Designing a minibinder for a DUF2199 domain-containing protein

How can a small helical protein cover a surface where oily rings lie beside charged and hydrogen-bonding groups? This site on the target, a DUF2199 domain-containing protein, poses that problem: burying the rings is generally rewarding, but polar groups that lose their water need new partners. All structures and binding changes described here come from computation, with nothing measured at the bench.

Target sequence: MTDLVQLKFKRNRGWPWPEVSFGLTPMYGEDGWCHACGVPNGPQTGSLVLQRKSMRPEGGWVPYWHYDSPCVGEKAADAIRGRFAVELREVQWHASSPGRAFQILIPVVGERWFAPEGLEKKGLEHHGRAGAQCADCGVWRWVPLDFGILPPMIDPGILAGHDVAASPEWFGDGLMAFRQWLMNPELAAIIAEASPRDFVVKKPVELTGAEGTDPVWHPGGGSS

Starting binder, 83 residues: MELTLEDVLEILKNMPSKRFAKIMEKINKSSDDSDEIDDIMALFHDIWFNYRFEGELPDIEDKLEEYGVSEEDLLKVANEYFQ

The predicted pose of the binder on its target:
Amino acid sequence: MTDLVQLKFKRNRGWPWPEVSFGLTPMYGEDGWCHACGVPNGPQTGSLVLQRKSMRPEGGWVPYWHYDSPCVGEKAADAIRGRFAVELREVQWHASSPGRAFQILIPVVGERWFAPEGLEKKGLEHHGRAGAQCADCGVWRWVPLDFGILPPMIDPGILAGHDVAASPEWFGDGLMAFRQWLMNPELAAIIAEASPRDFVVKKPVELTGAEGTDPVWHPGGGSS
Amino acid sequence: MELTLEDVLEILKNMPSKRFAKIMEKINKSSDDSDEIDDIMALFHDIWFNYRFEGELPDIEDKLEEYGVSEEDLLKVANEYFQ
């Protein structure tokens, strides 16, 4: 049982720069990520860089391609800072800045969130495959799966005491790599209320795929 | 060439992530700042992403209504960029 919730994005905003690396090179360094699969070699040491076009850095958003890197504008960052155990890293802008923005850095918690057999079953059921091991870096990525389809967590108690948490498991395809993540419900509410077109909050019961029901991932961040 | 809504769904269903990203970046670069284009791009991403994450294509008419996007506007962008 965990008190953390899914802040499920319904739409994306924010275009990473440079496009050729999906924004990975500024975040990790040229040699800090696998150019075959997008998985970083270690923690993020640099900044997410977003393109200026169409950006109003207010409320919250999830950038394109970086589905585990939620961002907030300065007002939301001020409401979060010092209140939750989260690290904020300032977003950098390609071209002139439209205003200050901050990436919420989500730490990996635990060594395994899901039974591999469960992930394999869901991947086979929904995509006809479980995942792939990258031939270049050796990292395994599971096929993308929404929290509403994921198997139950093995031990959600490992999340106790965390305001944000990311899975040790990687998901993705192509150069897209991301972790599952959950956050404190008050934190999720601050972000979702600031950007109601962009998010919906899913409760822990819906995240576990409770008996007899599948949680519905809403449009812009799920199916409808 | 004249795409239908069904053609758009089939193209997005089969579109690899690298090609999808290139098309989306091209739309973003070549269009003016407008909420209409941003909504169309968000809808393309939602359709493409839903297939990747849920293995099923959504009801396109419901998505058009939800995003406030007309079929005509969606197909105009798709005809320009998906070919």

Each variant is made from and compared with the parent sequence, the best design up to that point. Mutations are always in the binder.

What happens with His45 to Phe and Asn50 to Thr, both in helix 3?

Prediction: The pair is computed to be unfavorable and is dropped. His45 hydrogen-bonds to target Asn12 and Tyr67, which a phenylalanine side chain cannot do, and the binder shifts on the target. Position 50 has no lasting contact either way, so suspicion falls on Phe45, though this variant cannot separate the two.

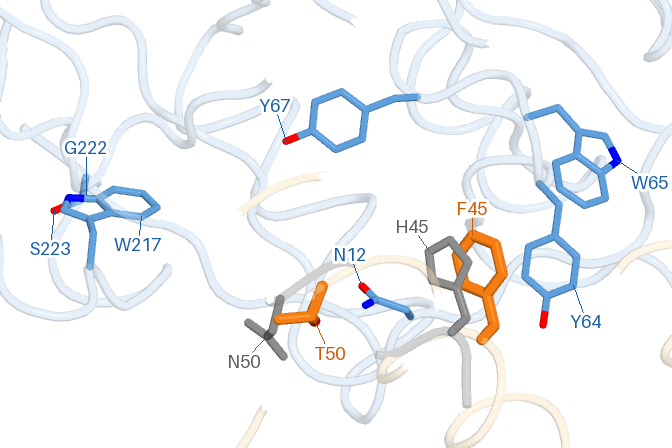
His45 to Phe and Asn50 to Thr, with old side chains gray, new ones orange, and target residues including Asn12, Tyr64 and Tyr67 blue. In every panel, a dashed line is a polar contact in that particular model; the text counts only contacts that most of the models share.

How do Ser17 to Val and Asn28 to Asp fare in helix 2?

Prediction: Together they are computed to be unfavorable. Val17 gains packing against target Phe22 and Asp173, but position 28 loses its contact with target Trp15 and a backbone hydrogen bond to Lys53. The losses may outweigh the gain.

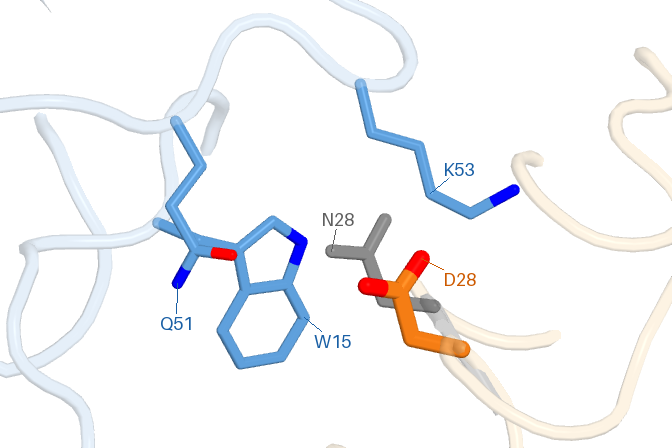
Asn28 to Asp, with target Trp15, Gln51 and Lys53.

What does Tyr67 to Phe do in helix 4?

Prediction: This mutation is computed to be favorable and enters the parent sequence. The ring still rests against target Arg11, although the hydrogen bond to the backbone of target Lys10 disappears. Perhaps that bond does not repay the cost of stripping water from the hydroxyl. Binder Phe53 also gains a backbone hydrogen bond to target His127.

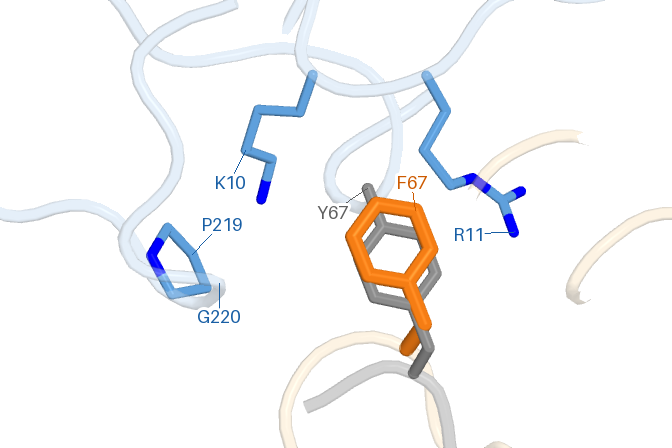
Binder Tyr67 to Phe, with target Lys10 and Arg11.

Does Glu54 to Leu, at the end of helix 3, matter?

Prediction: It is computed to be about neutral and is not kept. Leucine removes a negative charge near target Asp146 and lies against that residue and Leu145. The contacts do not explain why this brings no gain.

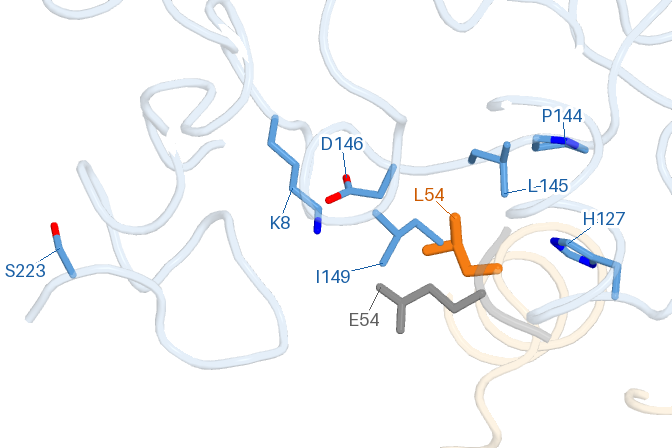
Glu54 to Leu, with target Leu145, Asp146 and Ile149.

What about Lys63 to Arg in helix 4?

Prediction: Computed binding hardly changes, so the parent sequence stands. Both side chains are positive, and neither holds a contact with the target. A new salt bridge between binder Glu66 and target Lys10 brings no evident benefit.

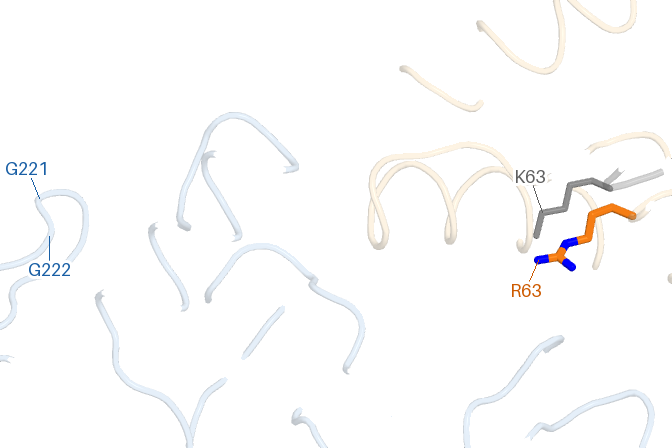
Lys63 to Arg, with target Gly221 and Gly222.

How does helix 3 respond to Met41 to Phe?

Prediction: The swap is computed to be unfavorable. Either residue touches target Trp15, but with phenylalanine, binder Met24 loses contact with target Tyr64 and Trp65. A rigid ring may disturb packing that flexible methionine accommodates.

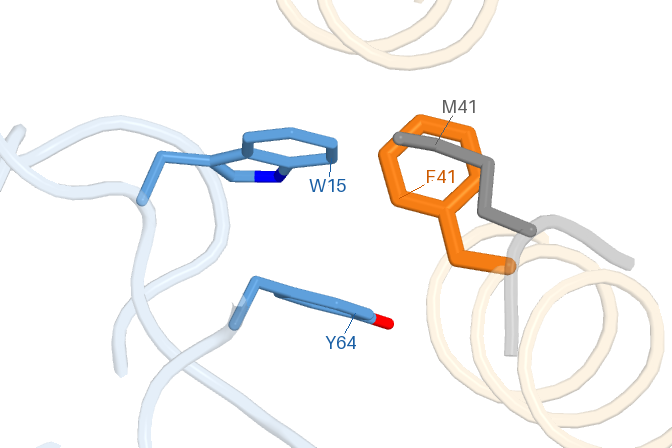
Met41 to Phe, with target Trp15 and Tyr64.

What follows from Asp46 to Asn in helix 3?

Prediction: Asparagine is computed to be favorable and joins Phe67 in the parent sequence. Aspartate only grazes target Lys10, whereas asparagine hydrogen-bonds to its backbone. The amide has a similar size, carries no charge and can donate a hydrogen bond, which probably suits this stretch of backbone.

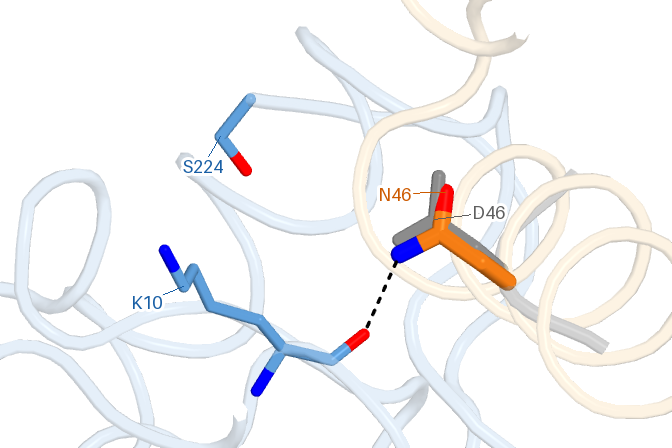
Asp46 to Asn, with target Lys10 and Ser224.

What if Lys18 to Val in helix 2 accompanies Gly55 to Lys in the loop after helix 3?

Prediction: This variant is computed to be unfavorable. Position 18 has no persistent contact in either model, while Lys55 reaches target His127. The contacts leave the decline unexplained, although valine's poor fit to helices could contribute.

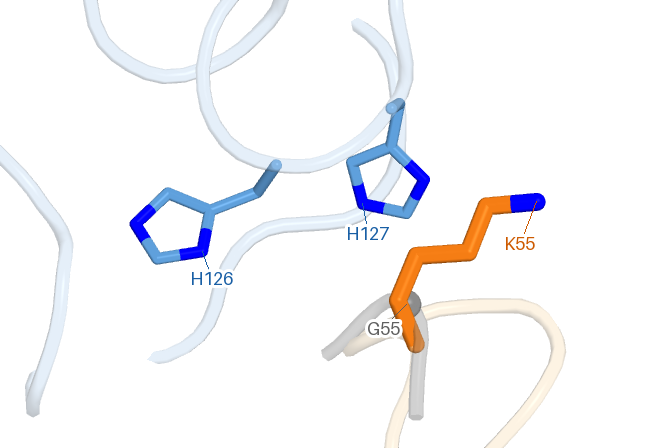
Gly55 to Lys, with target His126 and His127.

What is the effect of Trp48 to Phe in helix 3?

Prediction: It is computed to be strongly unfavorable. Tryptophan leans on target Met176, while phenylalanine finds no stable partner, and binder Lys29 also stops packing against target Glu19. The smaller ring probably cannot fill the space that tryptophan occupies.

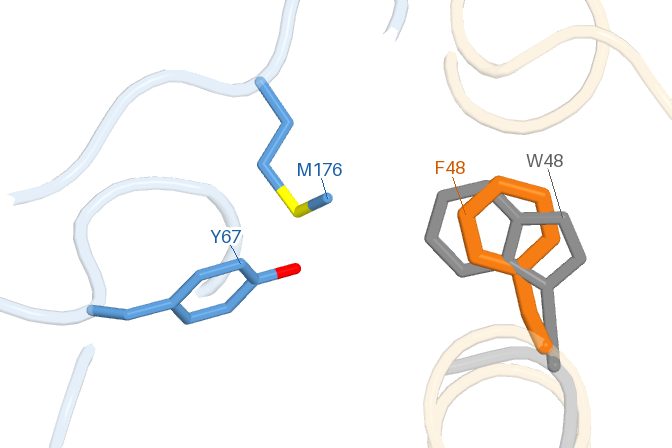
Trp48 to Phe, with target Tyr67 and Met176.

Does Glu25 to Gln in helix 2 make a difference?

Prediction: The computed effect is negligible, and glutamate stays. Both residues only brush target Glu19, so there may be little repulsion to relieve.

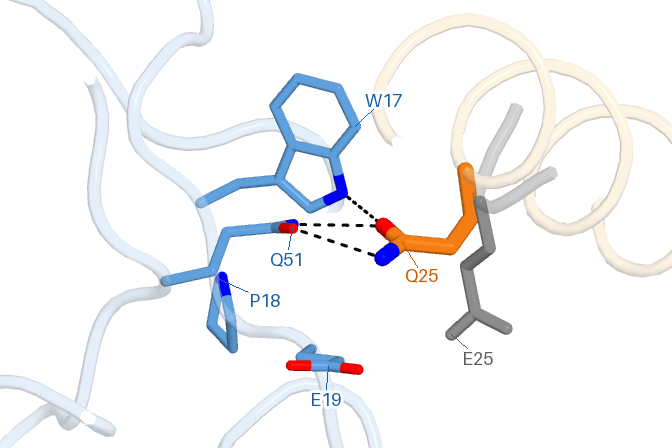
Glu25 to Gln, with target Trp17, Glu19 and Gln51.

How does Asn28 to Trp fare in helix 2?

Prediction: Tryptophan is computed to be unfavorable here. It keeps the contact with target Trp15 and adds Trp17, Gln51, Arg52 and Lys53, while binder Lys29 loses packing against target Glu19. These contacts do not readily explain the result: touching more residues need not improve predicted binding.

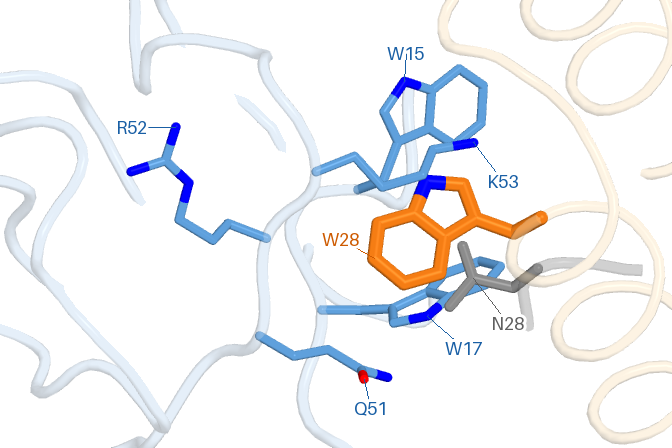
Asn28 to Trp, with target Trp15, Trp17 and Lys53.

What comes of Lys29 to Asn in helix 2 with Glu54 to Gln in helix 3?

Prediction: The combination is computed to be unfavorable. Position 29 gives up a salt bridge to target Glu19, and position 54 gives up one to target Lys8. Either loss might outweigh the relief of repulsion near target Asp146.

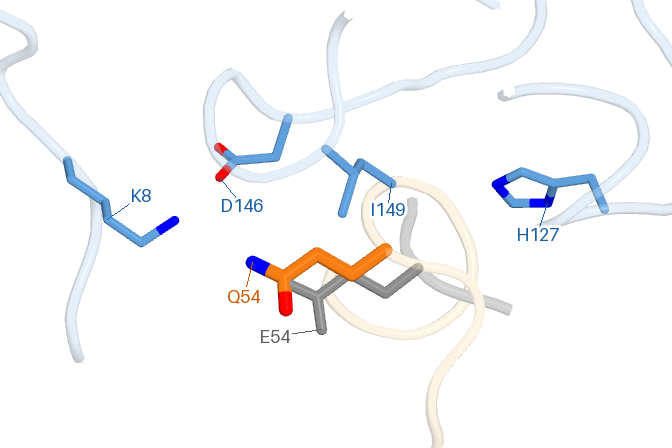
Glu54 to Gln, with target Lys8 and Asp146.

What does His45 to Phe do on its own?

Prediction: Alone, it is computed to be strongly unfavorable. The hydrogen bonds to target Asn12 and Tyr67 vanish, as does packing against Tyr64 and Tyr67, and the new ring meets target Trp65 instead. Both variants with Phe45 suggest that this helix 3 position needs a ring with polar atoms.

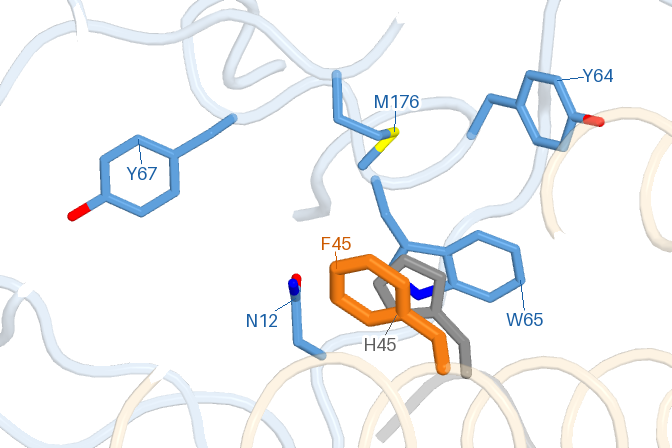
His45 to Phe, with target Asn12, Trp65 and Tyr67.

And Arg52 to Ser in helix 3?

Prediction: Serine is computed to be unfavorable. The backbone hydrogen bond to target His127 survives, so the contacts offer no clear cause. Arginine's length, charge or greater preference for helices may matter.

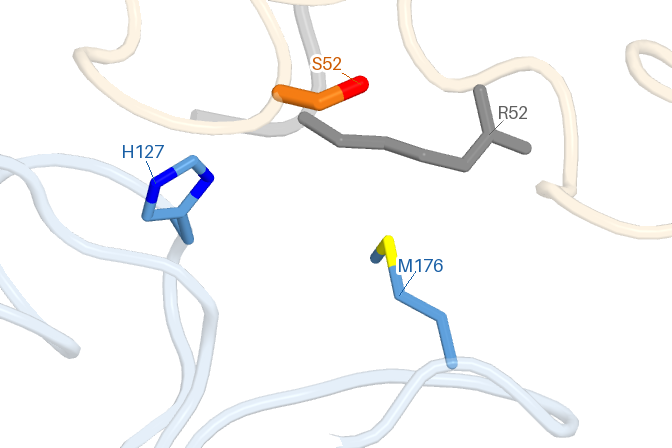
Arg52 to Ser, with target His127 and Met176.

What happens with Ala21 to Met in helix 2?

Prediction: The mutation is computed to be unfavorable. Alanine nestles against target Phe22 and Trp65, and methionine trades Phe22 for Tyr64. New hydrogen bonds form elsewhere, but binder Met24 loses target Tyr64 and binder Lys29 loses its salt bridge, suggesting that the longer side chain displaces its neighbors.

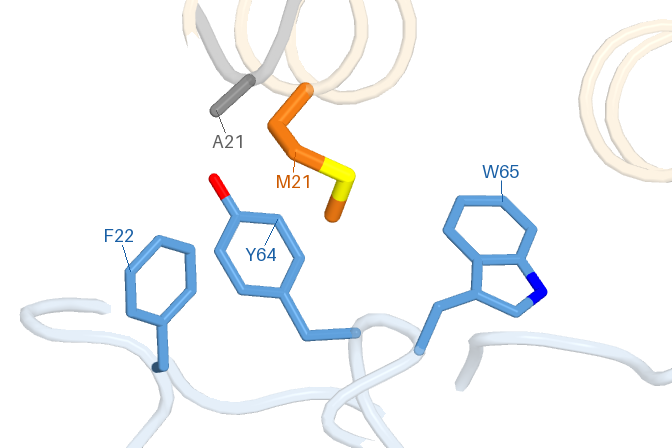
Ala21 to Met, with target Phe22, Tyr64 and Trp65.

What about Asp39 to Gln in helix 3?

Prediction: It is computed to be roughly neutral and is not adopted. Salt bridges to target Arg11 and Arg197 give way to a hydrogen bond with Arg11, so an uncharged polar partner seems sufficient.

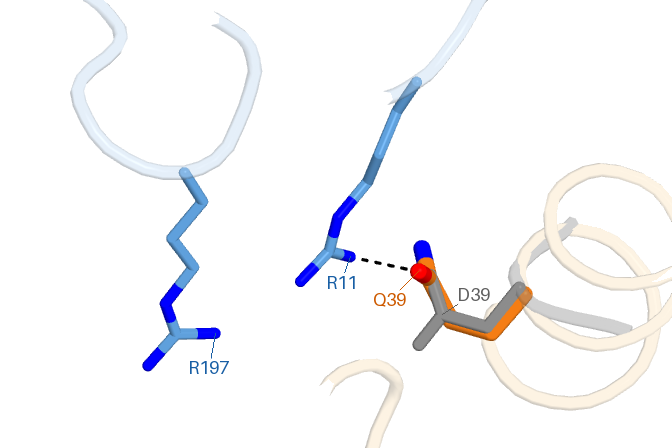
Asp39 to Gln, with target Arg11 and Arg197.

How do Phe53 to Ile in helix 3 and Gly55 to Arg in the following loop fare?

Prediction: The pair is computed to be favorable, and both enter the parent sequence. Isoleucine keeps contact with target Pro144, Leu145 and Phe178, adding Asp146 and a backbone hydrogen bond to His127. Arginine lies against target His126 and His127, where glycine scarcely reaches. Binder Glu54 exchanges its charged neighbors, target Lys8 and Asp146, for Ile149. The whole segment may fit better, but neither mutation can be credited alone.

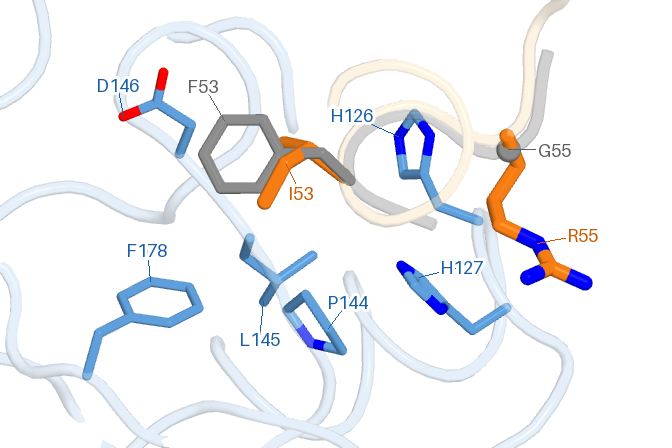
Phe53 to Ile and Gly55 to Arg, with target His126, His127, Leu145 and Phe178.

What results from Phe20 to Val in helix 2 with Glu54 to Asp in helix 3?

Prediction: This variant is computed to be strongly unfavorable. Valine still touches target Trp65, but binder Met24 no longer does. Asp54 hardly reaches target Ile149, and binder Ile53 loses target Phe178. Shorter side chains may loosen both patches, though their separate effects are unknown.

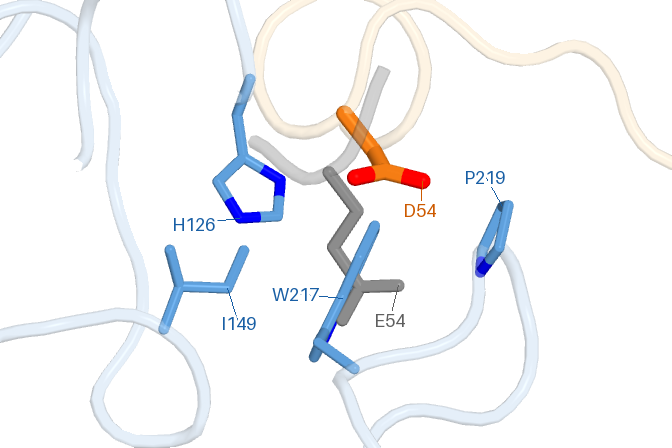
Glu54 to Asp, with target His126 and Ile149.

The best design overall carries Asp46 to Asn, Phe53 to Ile, Gly55 to Arg and Tyr67 to Phe. It is computed to be far more favorable than the start, and its interface is predicted with confidence.

Final binder: MELTLEDVLEILKNMPSKRFAKIMEKINKSSDDSDEIDDIMALFHNIWFNYRIERELPDIEDKLEEFGVSEEDLLKVANEYFQ

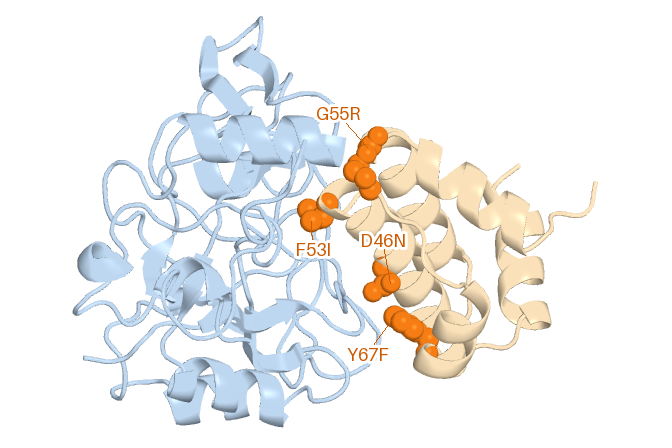
The final complex, with the target pale blue, the binder pale orange and side chains that differ from the start as orange spheres.

What does this target want from a binder?

In binder helix 3, the predictions favor a hydrogen-bonding ring, His45, facing target Asn12 and Tyr67, and a neutral amide, Asn46, at the backbone of target Lys10. They strongly prefer tryptophan to phenylalanine at 48, although its contact with target Met176 does not persist in the final model. They also favor arginine at 52, Ile53 and Arg55 as a pair, and phenylalanine at binder position 67 against target Arg11.

In binder helix 2, the nonpolar Phe20, Ala21 and Met24 cover the aromatic patch around target Trp65, and are best retained. The predictions argue against extra bulk at 21, 28 and 41, against shortening 20 and 54 together, and against neutralizing 29 and 54 together. Removing the negative charge at 25, 39 or 54 alone is computed to change little.